# An antibody Fv against prophage pi2 protein 40

Target, prophage pi2 protein 40: MLKKVINVGGKEVAFRSSATVPRLYRAKFKRDIFKDLAKLESSYKGSKEEGEEFAIDDLEIFENVAYIMAYHADNTIPDNIDDWLDQFEMFSIYEVLPEILALWGTNLITDIDSKKNLKKVAGR

Starting Fv: VH: QVQLQQSGGGLVQPGGSMKIFCAASGFTFSKSYLDWVRQSPEKGLEWVAEIDFGGDSSETYYAESVKGRFTITRDDSKSRMSLQMNSLRAEDTGIYYCSGGPPQMGYWGQGTTVTVSS VL: DIQLTQTPLSLPVSLGDQASISCRSSQSIGEKYSSLFIHWYLQKPGQSPKLLIYKASERFSGVPDRFSGSGSGTDFTLKISSVEAEDLGVYFCSQDFEKATFGGGTKLEIK

A model of the two together, with the target as the first chain:
Amino acid sequence: MLKKVINVGGKEVAFRSSATVPRLYRAKFKRDIFKDLAKLESSYKGSKEEGEEFAIDDLEIFENVAYIMAYHADNTIPDNIDDWLDQFEMFSIYEVLPEILALWGTNLITDIDSKKNLKKVAGR
Amino acid sequence: QVQLQQSGGGLVQPGGSMKIFCAASGFTFSKSYLDWVRQSPEKGLEWVAEIDFGGDSSETYYAESVKGRFTITRDDSKSRMSLQMNSLRAEDTGIYYCSGGPPQMGYWGQGTTVTVSS
Amino acid sequence: DIQLTQTPLSLPVSLGDQASISCRSSQSIGEKYSSLFIHWYLQKPGQSPKLLIYKASERFSGVPDRFSGSGSGTDFTLKISSVEAEDLGVYFCSQDFEKATFGGGTKLEIK
């Protein structure tokens, strides 16, 4: 379990990454977080290199991931994603995309190592 | 009105087992972290276990002193959680509180006493 | 584990006095944003702990505004602007940046 505080437009927001996040994401949004994040990373690279605009679906992917991780760290935030997003300056939440992806990557690495260790003990 | 009603507890011999329960109302149980915290004169308040939300597949976490001996579970359909305590030791003696709701450990049950003594 | 040290261990007061209770962590929690993980509880005699303040400064539901919390880094303070009889008991700070830990308690009592 990994918690981190990230400054979002001058507001300190707690995020939590754990092996539960993919399950929570699927339960709430009926989507595969791994596929959604892969699409988001591709769109982010395109945006930086060519000035391409993010599609609405790509922004929603990030919003959903950020919200789940924030709710996982702090269950007192608004239950409605739009109400949560309204607490931030316009676009400030999207400025922290690299930090959210980094925190997610750390959780993924830990989960893979745990699964590898379990298979090793169980004789694979 | 939020309520966490505990049941179970009592006297048990070292090496024995016991299960304690917590029934909750007044908050969205399925969206709450659930924790057990125990209290003793020697150690004060000591976190014991946590179960995340997300249904039957919720992640669990344990204090090192109880890992492998205690099992926290939840039943969202009954708004109920439990703590199975095996291989009990004298140092497990104390008052056990369940907790939940937003914020995490925001609401606490009335406590149930577990005494491990021969 | 993050250790929390409370001072004083006992705080005798007269009703109407201001009270101040300190909580110090053994290490900086989340660097400069540690306040998000510090919480305060009151345990009255014969009762379970009840949340007063979460995220260092947010009053929990039903908590009177005479209670306030502040702090950052390793140092956090709970203040009661005018102590009432119902405020007597043992105060605990806690952190949940990692596995939760609690301070040793501060007993608020009448002189």

Numbering runs sequentially along each chain, without an antibody numbering scheme. Nothing here is measured: all structures and binding effects are computed predictions.

The site spans target strands (K3, V5, E12 to A14, R16), helices (T20, R23, L24, Y71 to A73) and loops, notably D74 to T76. Initially, heavy E50 and D52 form salt bridges with target R16, heavy Y33 hydrogen-bonds to target R16 and H72, and light CDR-L1 lies against the strands. Each variant is compared with the baseline, the best design so far.

## CDR-H3 and the neighboring light chain

Heavy P102L/P103I is predicted to be very harmful. In the baseline, these CDR-H3 prolines rest against target N75 and T76, respectively; the variant cannot be placed reliably on the target. Proline restrains the backbone, so removing both may loosen a fitted loop, though their individual effects are unresolved.

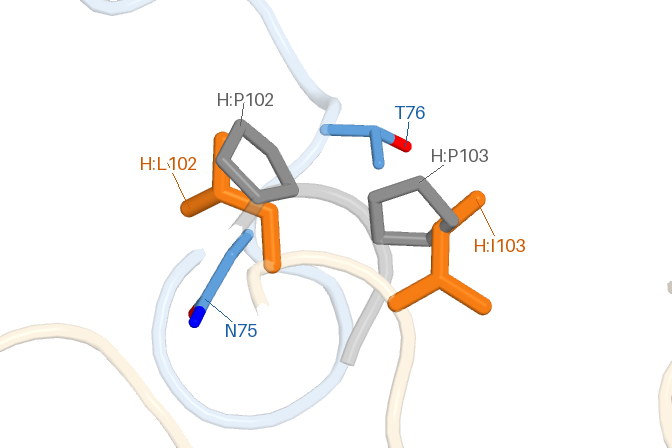
Heavy P102L/P103I beside target N75 and T76, with old side chains gray, new ones orange and target residues blue. The close-ups each come from a single predicted structure, whose polar contacts are dashed; only those that persist from model to model count as bonds in the text.

Light F37Y is also predicted to do great harm. The CDR-L1 phenylalanine lies against target V5 and A14, and tyrosine leaves no dependable pose. The only addition is a hydroxyl, which suggests that this nonpolar patch lacks either room or a hydrogen-bond partner for it.

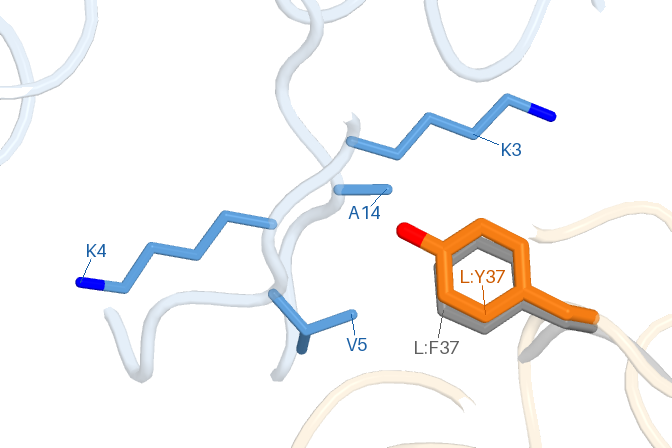
Light F37Y with target K3, K4, V5 and A14.

For heavy P103A with light K55S, the prediction is strongly harmful. Heavy P103 touches target T76, while light K55 in CDR-L2 hydrogen-bonds to that threonine and forms a salt bridge with target D74. The variant's pose is uncertain. Serine has neither lysine's charge nor its reach, but losing the proline could matter too.

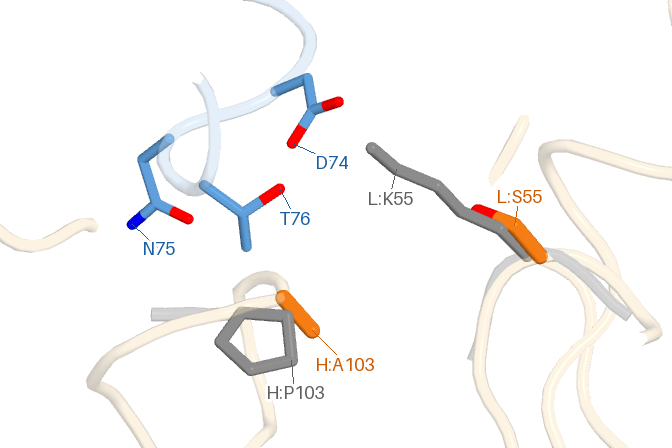
Heavy P103A/light K55S laid onto the baseline pose, near target D74, N75 and T76.

## The helical face and its rim

Heavy F53D/P103L is predicted to be severely harmful. F53 in CDR-H2 sits against target L24 and Y71, and P103 against target T76; no convincing complex emerges without them. A carboxylate is probably a poor match for that hydrophobic helical surface, although the altered CDR-H3 is an equally possible cause.

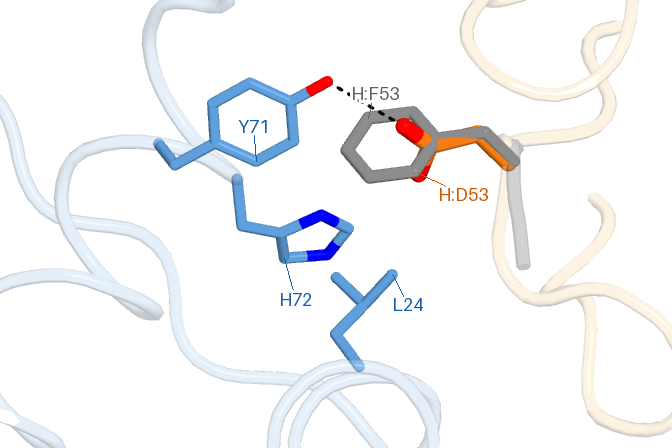
Heavy F53D with target L24, Y71 and H72.

Heavy S32I is predicted to be harmless, with no real gain. The CDR-H1 serine only grazes target N75, and isoleucine makes no lasting contact, so the position appears peripheral. Serine stays.

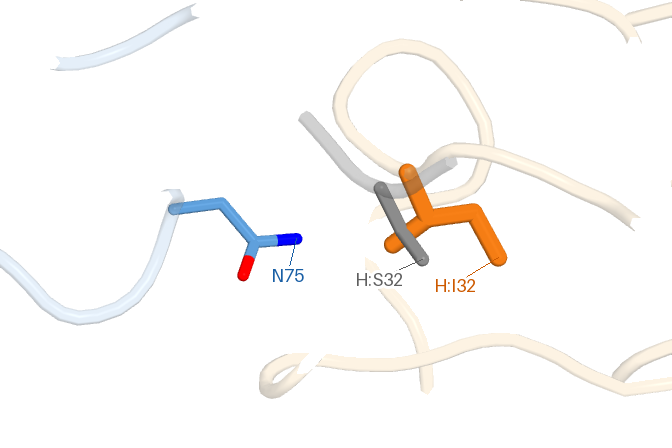
Heavy S32I near target N75.

Combining heavy S57Q with light F97D is predicted to be harmful. Heavy S57 in CDR-H2 just brushes target R23, as light F97 in CDR-L3 does target K3. Polar or acidic groups might seem suited to these basic neighbors, yet the variant has no well-defined pose. Such faint contacts do not explain the loss.

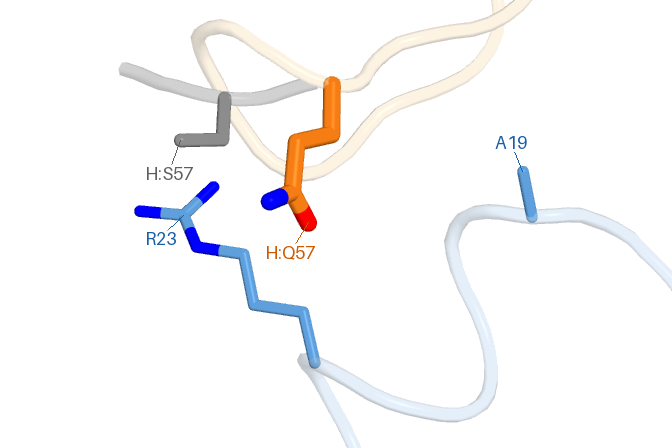
Heavy S57Q near target A19 and R23.

## Around target K3 and R23

Heavy Q104R is predicted to be helpful and enters the baseline. The CDR-H3 glutamine hardly reaches target N75, while arginine lies near target K3, a normally unfavorable meeting of positive charges. Elsewhere, heavy F53 gains contact with target N75 and light L36 with target A14, while light Y33 leaves target V5. The benefit may come from this resettling; the arginine's own contact does not account for it.

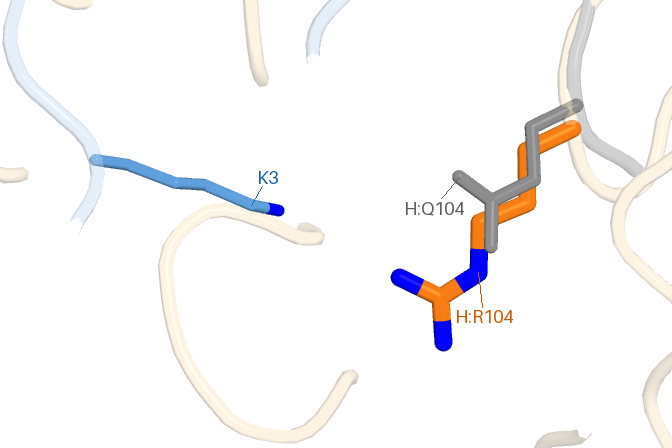
Heavy Q104R near target K3.

Heavy S57G with light Y33L proves helpful in the prediction, and both are carried forward. By now the heavy S57 backbone hydrogen-bonds to target R23, a bond that glycine does not hold here. At light 33 in CDR-L1, neither tyrosine nor leucine steadily touches the target. Glycine may ease a turn in CDR-H2, but the contacts reveal no cause, and neither substitution can be credited alone.

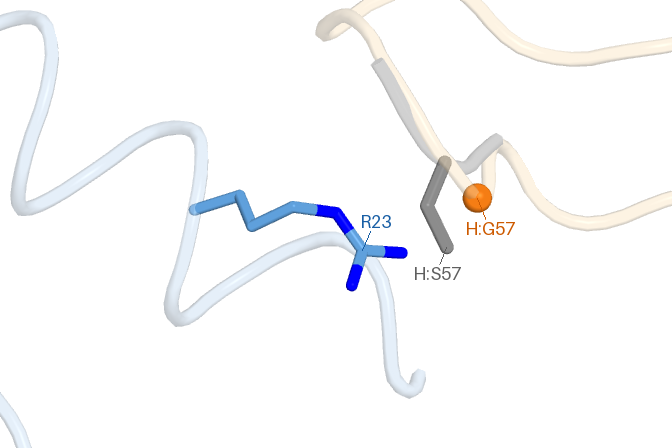
Heavy S57G beside target R23.

## CDR-H2 and CDR-L1 across the site

Heavy F53L/D56E with light L36I is predicted to be harmless but no better, so the baseline stands. Leucine at heavy 53 keeps target L24 and trades target Y71 for H72. Heavy E56 makes a backbone hydrogen bond to target R23, where aspartate had no stable contact. Light I36 gives up leucine's packing against target V5, E12 and V13.

Other gains, including a salt bridge from heavy K31 to target D79, may offset further losses: light S34 releases target E12, and light F37 leaves target V5.

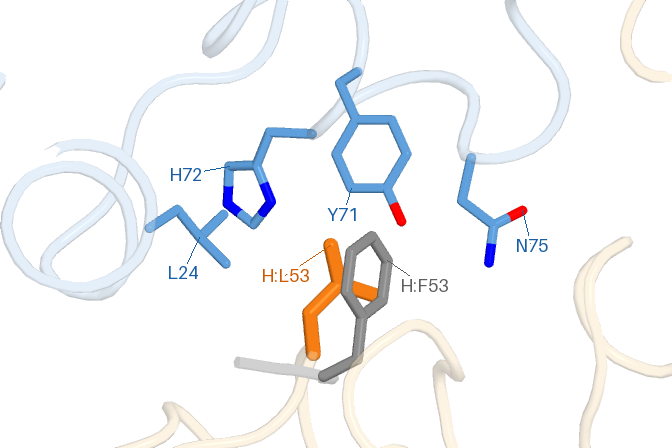
Heavy F53L with target L24, Y71, H72 and N75.

Heavy F53Y with light F37V is predicted to be highly harmful. The baseline's heavy ring contacts target L24 and Y71, and its light ring now covers target K3, V5 and A14. The variant finds no reliable placement. Valine may be too small to fill the strand patch, though the new hydroxyl at heavy 53 could also interfere.

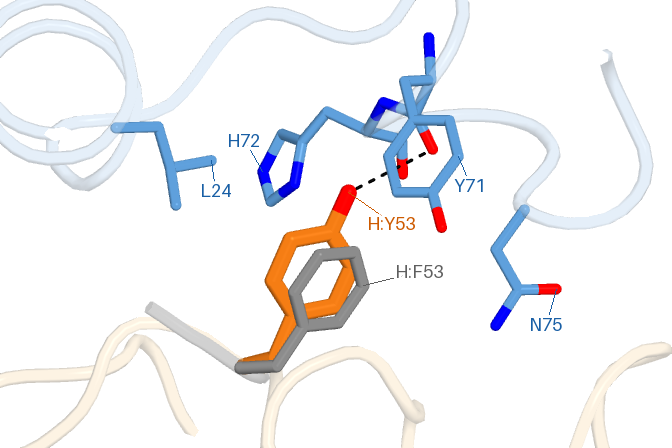
Heavy F53Y with target L24, Y71, H72 and N75.

The prediction for heavy S58G/P103Q with light F37Y is markedly harmful, and the pose is again unresolved. Heavy S58 in CDR-H2 only skims target R23, whereas heavy P103 rests on target T76 and light F37 on the strands. Since light F37Y was damaging alone, it could suffice to explain this result.

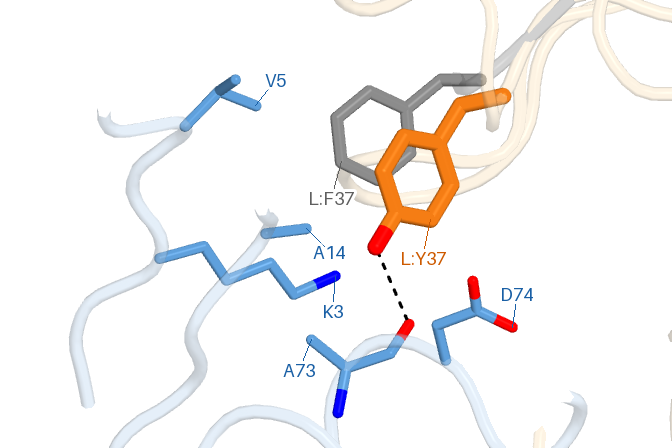
Light F37Y with target K3, V5, A14, A73 and D74.

Heavy E50Y with light L36V/F37K is predicted to be very harmful, leaving no trustworthy complex. Tyrosine cannot reproduce the salt bridge from heavy E50 to target R16. Valine shortens the side chain facing target V5, E12 and V13, and lysine replaces a ring with positive charge beside target K3, V5 and A14. Any of these could contribute.

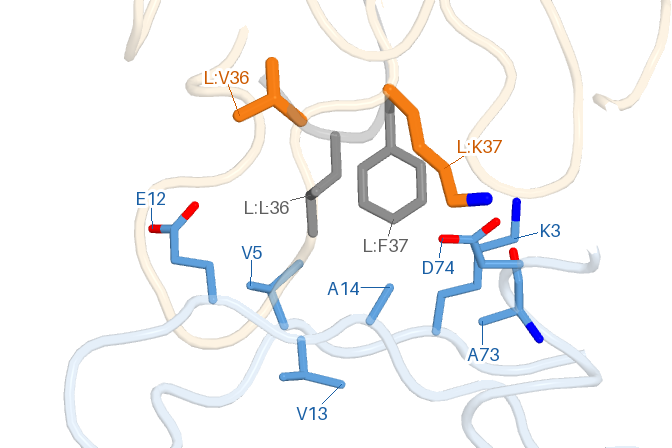
Light L36V/F37K laid onto the baseline pose, with target K3, V5, E12, V13, A14, A73 and D74.

Heavy F53P/P102I with light S34P is predicted to be helpful and becomes the baseline. Heavy P53 retains target L24 but loses Y71. Heavy I102 extends the proline's contact with target N75 to T76, and light P34 exchanges a hydrogen bond to target E12 for packing against V5.

Nearby, the heavy K31 backbone switches its hydrogen bond from target N75 to Y71, heavy Y33 moves from the backbone of target H72 to its side chain, and heavy D52 loses its salt bridge with target R16. Compact nonpolar residues may improve the fit, but the gain belongs to the combination.

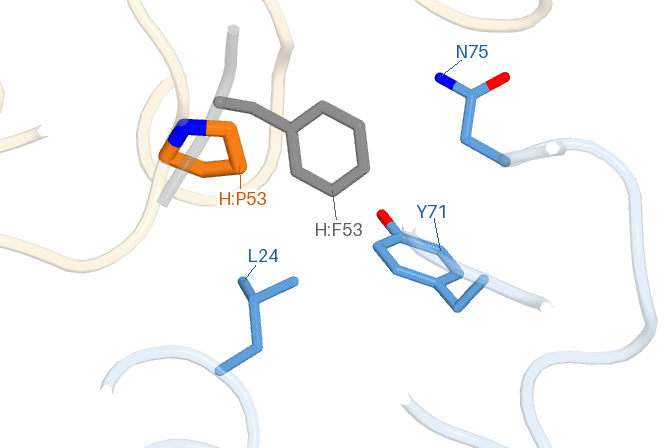
Heavy F53P with target L24, Y71 and N75.

Heavy D56S is predicted to be harmless, leaving the baseline unchanged. Aspartate at this stage hydrogen-bonds to target R23 through its backbone, while serine has no persistent contact. That bond and the negative charge both seem dispensable.

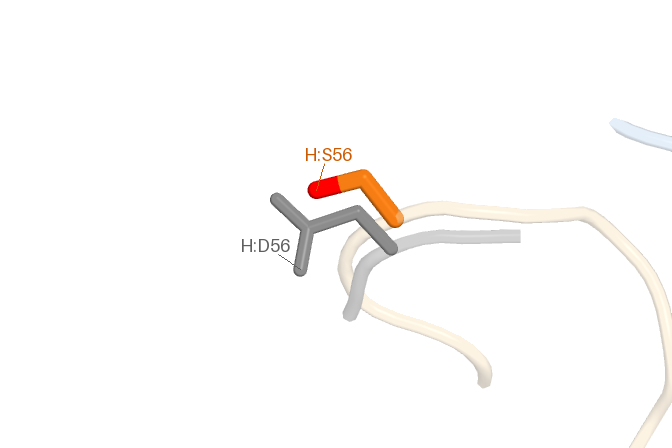
Heavy D56S, with no target residue close enough to be drawn.

## The assembled interface

The best design carries heavy F53P/S57G/P102I/Q104R and light Y33L/S34P. It is predicted to be far better than the start, with a confidently modelled interface.

Final Fv: VH: QVQLQQSGGGLVQPGGSMKIFCAASGFTFSKSYLDWVRQSPEKGLEWVAEIDPGGDGSETYYAESVKGRFTITRDDSKSRMSLQMNSLRAEDTGIYYCSGGIPRMGYWGQGTTVTVSS VL: DIQLTQTPLSLPVSLGDQASISCRSSQSIGEKLPSLFIHWYLQKPGQSPKLLIYKASERFSGVPDRFSGSGSGTDFTLKISSVEAEDLGVYFCSQDFEKATFGGGTKLEIK

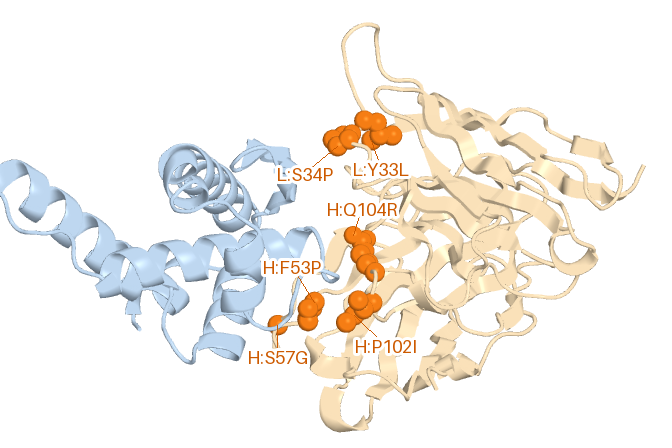
The final complex, with the target pale blue, the binder pale orange and side chains that differ from the start as orange spheres.

On the target's strands, the predictions favor nonpolar cover: light P34 and L36 over V5, and light F37 against K3 and A14. The evidence is clearest for that phenylalanine, where even an added hydroxyl should be avoided.

At the target's D74 to T76 loop, they favor heavy I102 and P103 for packing, heavy R104 with its backbone bond to N75, and positive light K55 opposite D74. Target R16 pairs with acidic heavy E50. Replacing heavy P103, heavy E50 or light K55 looks risky, though each was changed only alongside other substitutions.

Along the helices, the favored design sets aromatic heavy Y33 against target H72, a nonpolar residue at heavy 53 against target L24, and glycine at heavy 57 beside target R23. Heavy 53 need not be aromatic, but aspartate and tyrosine there appear only in harmful combinations. Heavy 32 and 56 tolerate the substitutions tried, without a predicted gain.